# Minibinder substitutions against a VLRF1 release factor domain

The target was the Actinobacteria/chloroflexi VLRF1 release factor domain-containing protein from Actinomycetes.

Target sequence: MSERGGSHVTRTVLVPYDRLPGWVERFSARHGEPVVARDGTRVTLTSPDGAEASYADVPPPADFGVLLVRRGGYAVGLVSDGTLAAHKTGTRYVQGQTKAGGWSQQRYARRRANQADALVDACAEVVRRIVPAGSLVFGGGDRPLVSAVIEQSRTPMLAADRWLDVGDPKFVALERATRDARAYEVRLNALA

Starting binder: DDEDEEEERRREFKALRAIQSAKSEEEFERYFKDFKENNPDDEFLPEIEASLKRYAPYKFAYLQ

In silico complex, binder last:
Amino acid sequence: MSERGGSHVTRTVLVPYDRLPGWVERFSARHGEPVVARDGTRVTLTSPDGAEASYADVPPPADFGVLLVRRGGYAVGLVSDGTLAAHKTGTRYVQGQTKAGGWSQQRYARRRANQADALVDACAEVVRRIVPAGSLVFGGGDRPLVSAVIEQSRTPMLAADRWLDVGDPKFVALERATRDARAYEVRLNALA
Amino acid sequence: DDEDEEEERRREFKALRAIQSAKSEEEFERYFKDFKENNPDDEFLPEIEASLKRYAPYKFAYLQ
């Protein structure tokens, strides 16, 4: 759908929960004092230059799990009352190279597959230990691996729609993922 | 008997995924109602219900 005058959403940014007021101040300084409209929980800012920003004015989630899984490792976190209360990381090294001269591609492929299964099993055990049943969970990394871990954990969980785009699943990634999970999704038109 | 429990757990897991795939509040309420009716003794039902109620406003505010 195409709209005239730049009301078309062209990008979305994540604004940390505690930085939204400052973000709005900078938006106003750049584009002029906006008219604020509310439709249910959705707030729309429309500035004199035509820039538009909108977000859902709902409390960010305060209690949830974070599940980051990639081929090389995982990070599992539990956020309670807005802060990371428990976490565990794990690493699986994939031997990408054969030792000098020796290994067939079939053996290499089988080894990589076996390491992935072990990774999923290890991560699922952590999920069972850390993430309460019924929890909201934000996923990140490799979608098939995250899905496999959730299924293997046999813990009923609610998968959040927002996918967390983070790097290597280490503790730093969990801290960023926690902030991103709680961030406002601000939708912007072309003029913003 | 173990096969029956495995099948029931698999069915419950699929039903939970259906709830999470809802594209409107009407569809969400329908799927959740069906889930409760089909799983009245689920020991985690209170936790699932609480999480769904807290998450639904967030979910549908961003689907618009």

All structures and binding effects here were predicted from computer-generated interfaces, and none was measured.

## The face of helix 1

The first variant put phenylalanine in place of binder Arg9 and valine in place of Gln20. Arg9 had only grazed target Arg154, while Gln20 had touched Leu158 and Ala159 and hydrogen-bonded to the nearby backbone. Following these substitutions, the binder was predicted to bind far more strongly, and this design became the parent, the base for further variants. Phe9 lay against target Glu151, Arg154, Thr155 and Pro156, Val20 kept the Leu158 contact, and binder Arg10 gained a salt bridge to Glu151. The ring's broad packing probably helped, though neither substitution was tested alone.

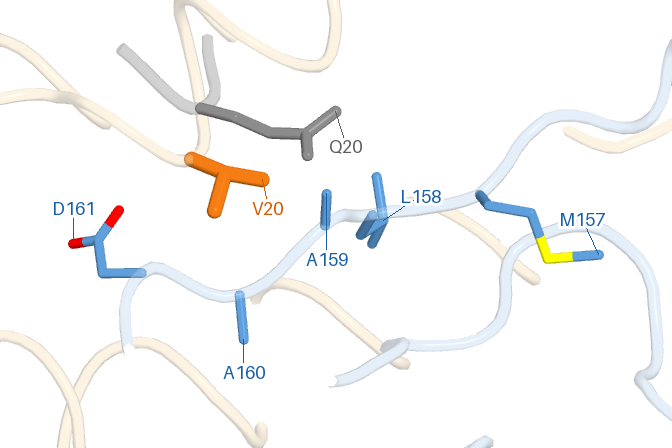
Valine in place of Gln20 near target Met157 to Asp161, with the old side chain gray, the new one orange and the target blue. These views use one predicted model apiece and draw its polar contacts as dashes; the text follows the consensus of the predictions, so the two can differ.

Next came threonine in place of Phe9 and tryptophan in place of Phe13, which had rested on target Ile150 and Glu151. When this pair was modeled, the complex was destabilized. Thr9 made no lasting contact, Trp13 reached only Glu151, and the salt bridges from binder Glu6 and Arg10 disappeared. Threonine was probably too short to cover the patch, although tryptophan may have shared the blame.

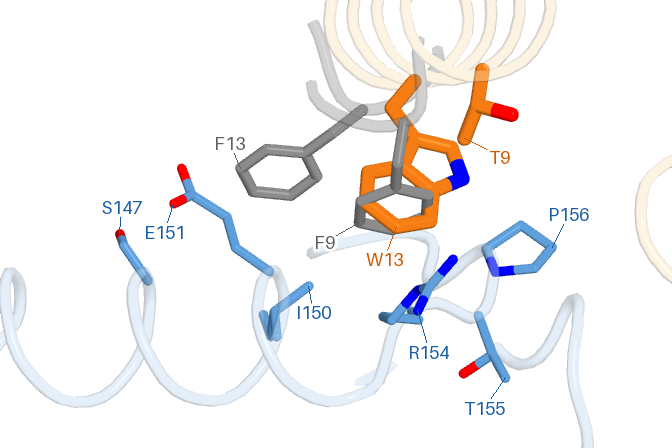
Threonine at 9 and tryptophan at 13 near target Ile150, Glu151 and Arg154 to Pro156.

## Helix 3 and the surrounding contacts

Threonine went in place of binder Glu47, which skimmed target Ala133 and Gly134, and aspartate in place of Tyr58. That tyrosine had contacted target Val58, Pro60 and Pro61 and hydrogen-bonded to Arg162 and the backbone of Ala181 and Ala183. For this variant, predicted affinity declined sharply. No reliable binding arrangement emerged. Losing the tyrosine was the likelier cause, since aspartate has neither its nonpolar surface nor its reach.

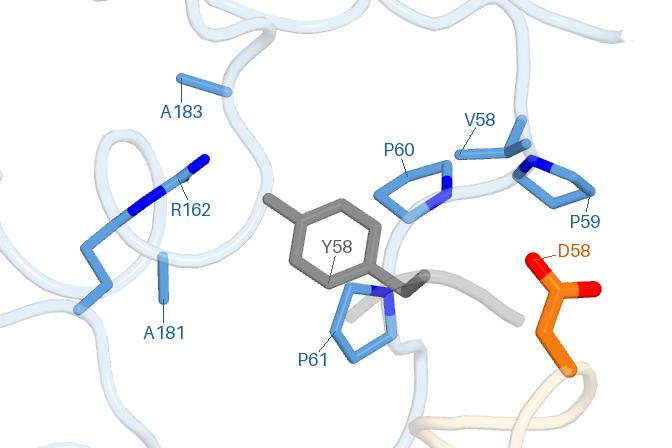
Aspartate in place of Tyr58, overlaid on the parent's pose near target Val58 to Pro61 and Arg162.

Another variant restored glutamine in place of Val20, the contact to target Leu158, and put proline in place of Ala61. The alanine had touched target Val58 and hydrogen-bonded through its backbone to Arg42. In the model, this was a strongly affinity-reducing change. Gln20 touched Leu158 and Ala159 without its original hydrogen bonds, Pro61 met target Ala56 instead, and binder Phe9 and Leu16 lost some packing. Proline's constrained backbone may have distorted the end of helix 3, but the glutamine could also have contributed.

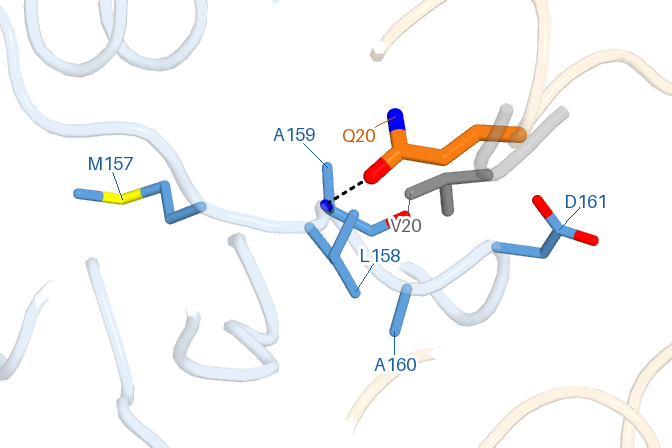
Glutamine in place of Val20 near target Met157 to Asp161.

Isoleucine in place of Ala61 was then paired with arginine in place of binder Tyr55, which had lain on target Leu136 and Ala160 and hydrogen-bonded to the Asp161 backbone. The pair amounted to a large downgrade to predicted binding. The binder could not be placed with confidence. A charged group on that nonpolar patch or extra bulk at 61 could have been responsible.

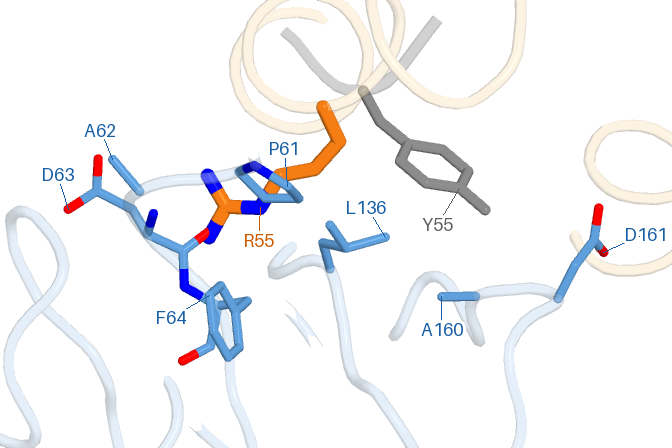
Arginine in place of Tyr55, overlaid on the parent's pose near target Leu136, Ala160 and Asp161.

Leucine was tried in place of Phe44, a binder loop residue against target Ala133 and Pro156, with lysine in place of the peripheral Glu47. Following these substitutions, the binder was expected to bind far more weakly. Yet Leu44 kept both partners, Lys47 settled against Ala133 and Gly134, and binder Val20 added a contact with Ala159. The contacts did not explain the loss.

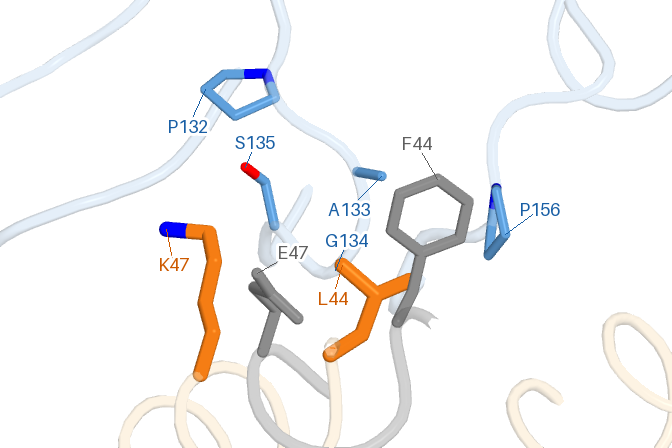
Leucine at 44 and lysine at 47 near target Pro132 to Ser135 and Pro156.

The next variant had proline in place of Arg10, the salt-bridge partner of target Glu151, and lysine in place of Leu52, which touched target Leu158. When it was modeled, the complex was severely destabilized. The prediction gave no dependable placement. Either substitution could have done this, since proline disrupts helices and lysine brings charge to a hydrophobic contact.

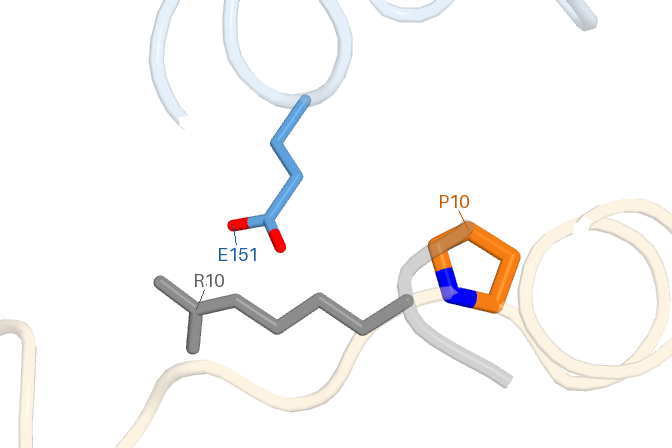
Proline in place of Arg10, overlaid on the parent's pose beside target Glu151.

Leucine in place of Phe9 and isoleucine in place of Phe44 removed the two binder rings touching target Pro156. For this variant, computed affinity fell steeply. Again the binder's position was uncertain. Aromatic rings pack well against proline, and branched side chains may have been poor stand-ins at one or both positions.

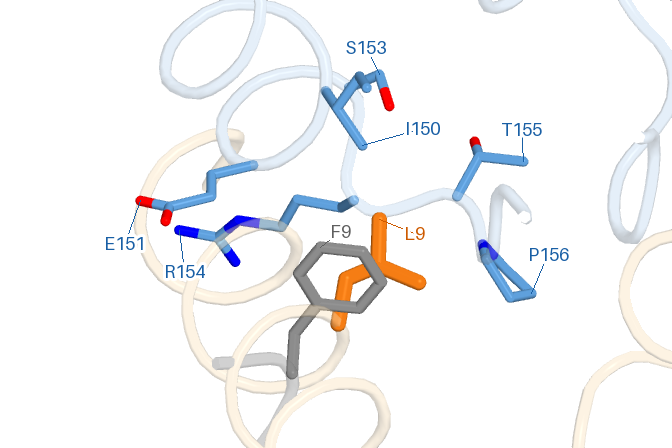
Leucine in place of Phe9, overlaid on the parent's pose near target Ile150, Glu151 and Ser153 to Pro156.

## Near the binder's two ends

Aspartate in place of binder Glu6 shortened a side chain that lay along target Arg154 and formed a salt bridge with it. This was a roughly affinity-neutral change in the prediction, and it was not kept. Asp6 retained the salt bridge without the packing, suggesting that charge mattered more than length.

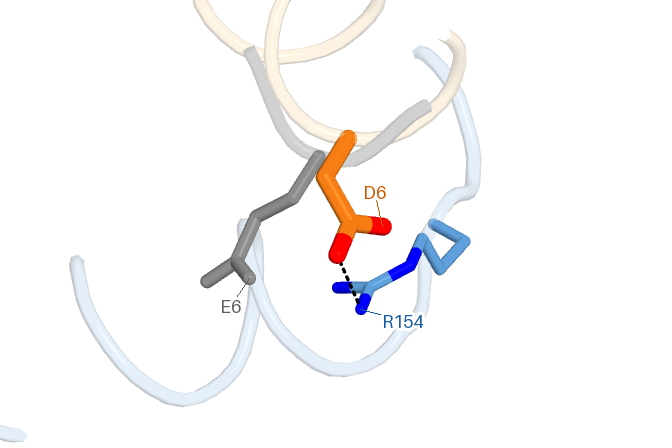
Aspartate in place of Glu6 beside target Arg154.

Isoleucine in place of Ala61, the neighbor of target Arg42 and Val58, was then tested alone. It proved a large downgrade to modeled binding. Ile61 contacted target Ala56 instead of those residues, and binder Tyr58 lost its hydrogen bonds to Arg162, Ala181 and Ala183. Proline had shifted to the same partner, suggesting that larger side chains did not fit where alanine sat. Isoleucine alone could therefore have accounted for the earlier loss with Arg55.

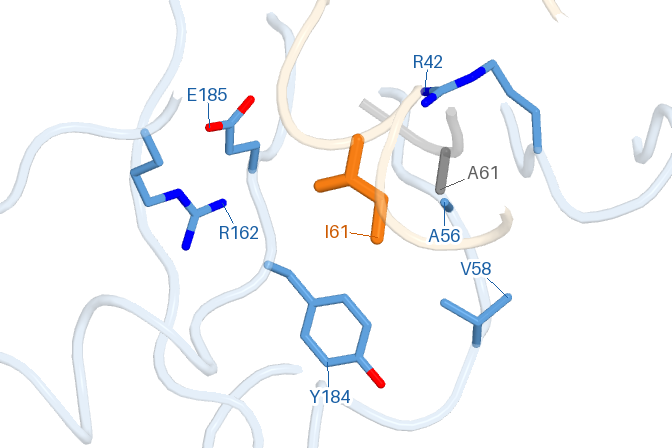
Isoleucine in place of Ala61 near target Arg42, Ala56 and Val58, with the parent overlaid on the new pose.

Glycine went in place of binder Glu12, which brushed target Pro156, and arginine in place of Lys59, which formed a salt bridge with target Asp161. Following these substitutions, the binder was predicted to bind much more weakly. No trustworthy complex was obtained. Arginine preserved the charge, so glycine loosening helix 1 was a plausible cause, though an unproven one.

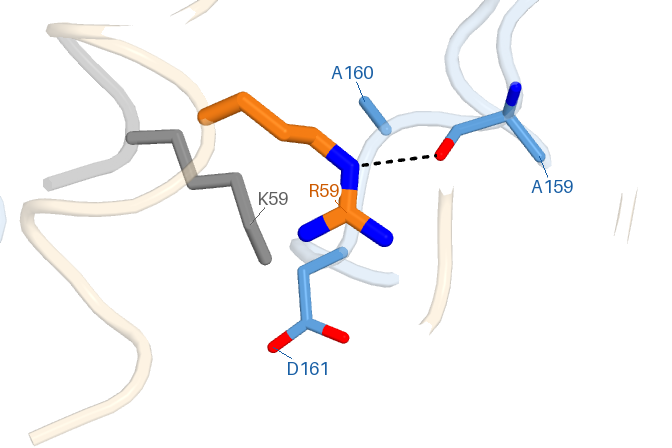
Arginine in place of Lys59 near target Ala159 to Asp161.

Glutamine was next tried in place of Glu12, with leucine in place of the terminal Gln64, which lightly touched target Arg42 and Arg187. When this pair was modeled, the complex was essentially unaffected, and the parent stayed. Gln12 still only brushed Pro156, while Leu64 hydrogen-bonded to Arg187 through its backbone, which needs no particular side chain. The charge at 12 seemed dispensable.

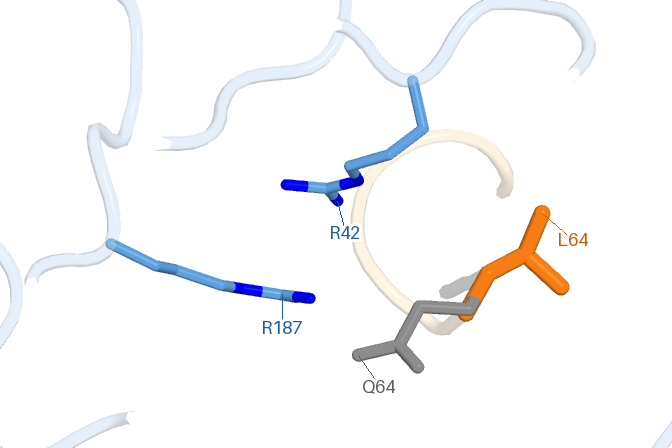
Leucine in place of Gln64 near target Arg42 and Arg187.

## The middle of helices 1 and 3

Glutamine in place of binder Phe13 removed the ring on target Ile150 and Glu151. For this variant, predicted affinity improved, and it became the parent. Gln13 kept the Ile150 contact and added a hydrogen bond to the target's Met157 backbone, although binder Ile48 and Tyr58 each lost a contact. The amide probably satisfied a backbone group that neither phenylalanine nor tryptophan had engaged.

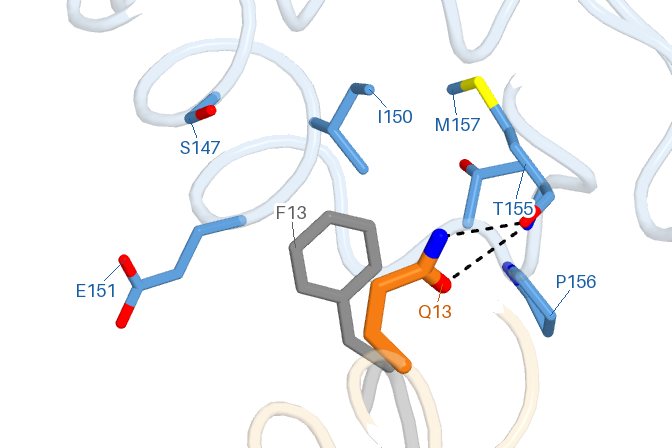
Glutamine in place of Phe13 near target Ile150, Glu151 and Met157.

Glutamate then went in place of binder Asp2, barely within reach of target Arg154, and asparagine in place of Ser51, which hydrogen-bonded to the target's Gly134 backbone. The pair was a predicted affinity-enhancing change and was carried forward. Glu2 remained marginal and Asn51 kept the bond. Farther along, binder Tyr58 traded packing on target Val58 for Arg162, and Tyr62 gained a hydrogen bond to the target's Ala56 backbone. Helix 3 may have settled differently, but neither substitution could be credited separately.

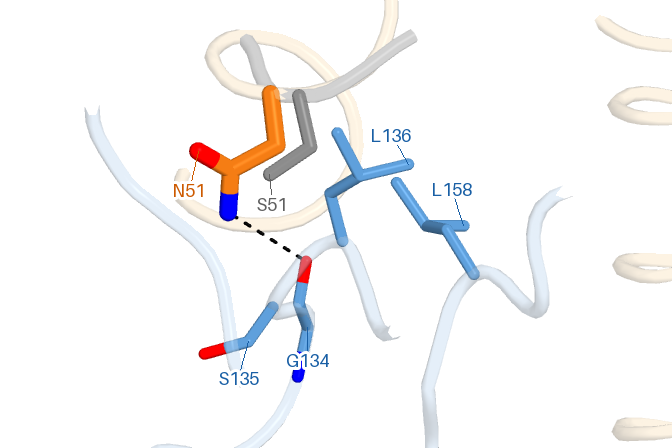
Asparagine in place of Ser51 near target Gly134 to Leu136 and Leu158.

Glutamate in place of binder Lys14 and lysine in place of Arg54 changed two residues without persistent target contacts. They amounted to a neutral change for computed binding and were not kept. Glu14 stayed clear and Lys54 only grazed target Asp63, so both probably lay outside the working interface.

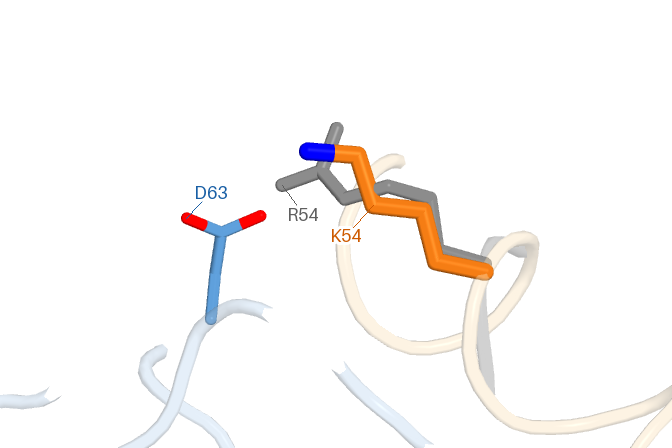
Lysine in place of Arg54 near target Asp63.

Serine went in place of both binder Glu47, on the fringe of target Ala133 and Gly134, and binder Ala56, which had no regular target contact. Following these substitutions, the binder was predicted to bind more weakly. Ser47 gained a hydrogen bond to the Ala133 backbone and Ser56 made no steady contact, so the contacts offered no explanation. Serine's lower helix propensity may have played a part.

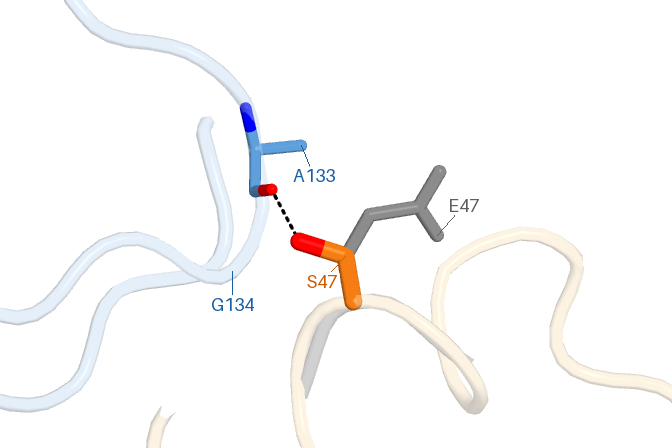
Serine in place of Glu47 near target Ala133 and Gly134.

## What this target wants from a binder

The best design carried Glu2, Phe9, Gln13, Val20 and Asn51. It was predicted to bind far more strongly than the starting binder, through a confidently modeled interface.

Final binder: DEEDEEEEFRREQKALRAIVSAKSEEEFERYFKDFKENNPDDEFLPEIEANLKRYAPYKFAYLQ

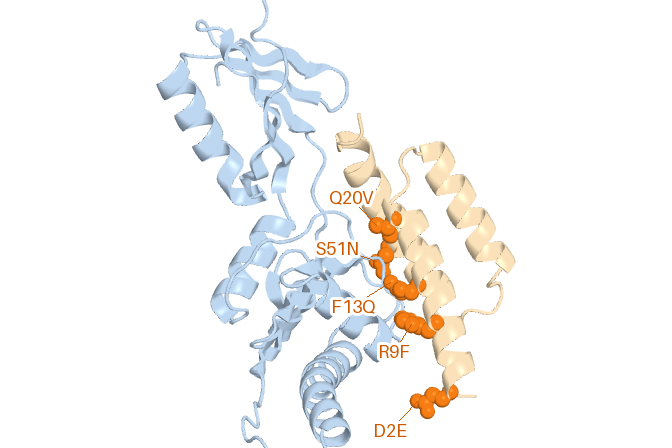
The final complex, with the target pale blue, the binder pale orange and side chains that differ from the start as orange spheres.

The predictions favored nonpolar coverage of the target's Ile150 to Leu158 stretch, with binder Phe9 and Phe44 on Pro156 and Leu16, Val20 and Leu52 on Leu158. Amides at binder positions 13 and 51 suited the target backbone at Met157 and Gly134. Complementary charges completed this surface, with an acid at 6 facing target Arg154, Arg10 facing Glu151, and Arg17 and Lys59 facing Asp161.

Toward the binder's C-terminus, the favored design kept Tyr55 on target Leu136, Tyr58 against Pro60, Pro61 and Arg162, and Tyr62 on Ala56 and Glu185, with a small alanine at 61.

Bulk at 61 was the clearest thing to avoid. The predictions also disfavored variants that put proline or glycine in helices, removed the rings at 9, 44 or 58, put charge at 52 or 55, or replaced Glu47, although all of that evidence came from paired substitutions.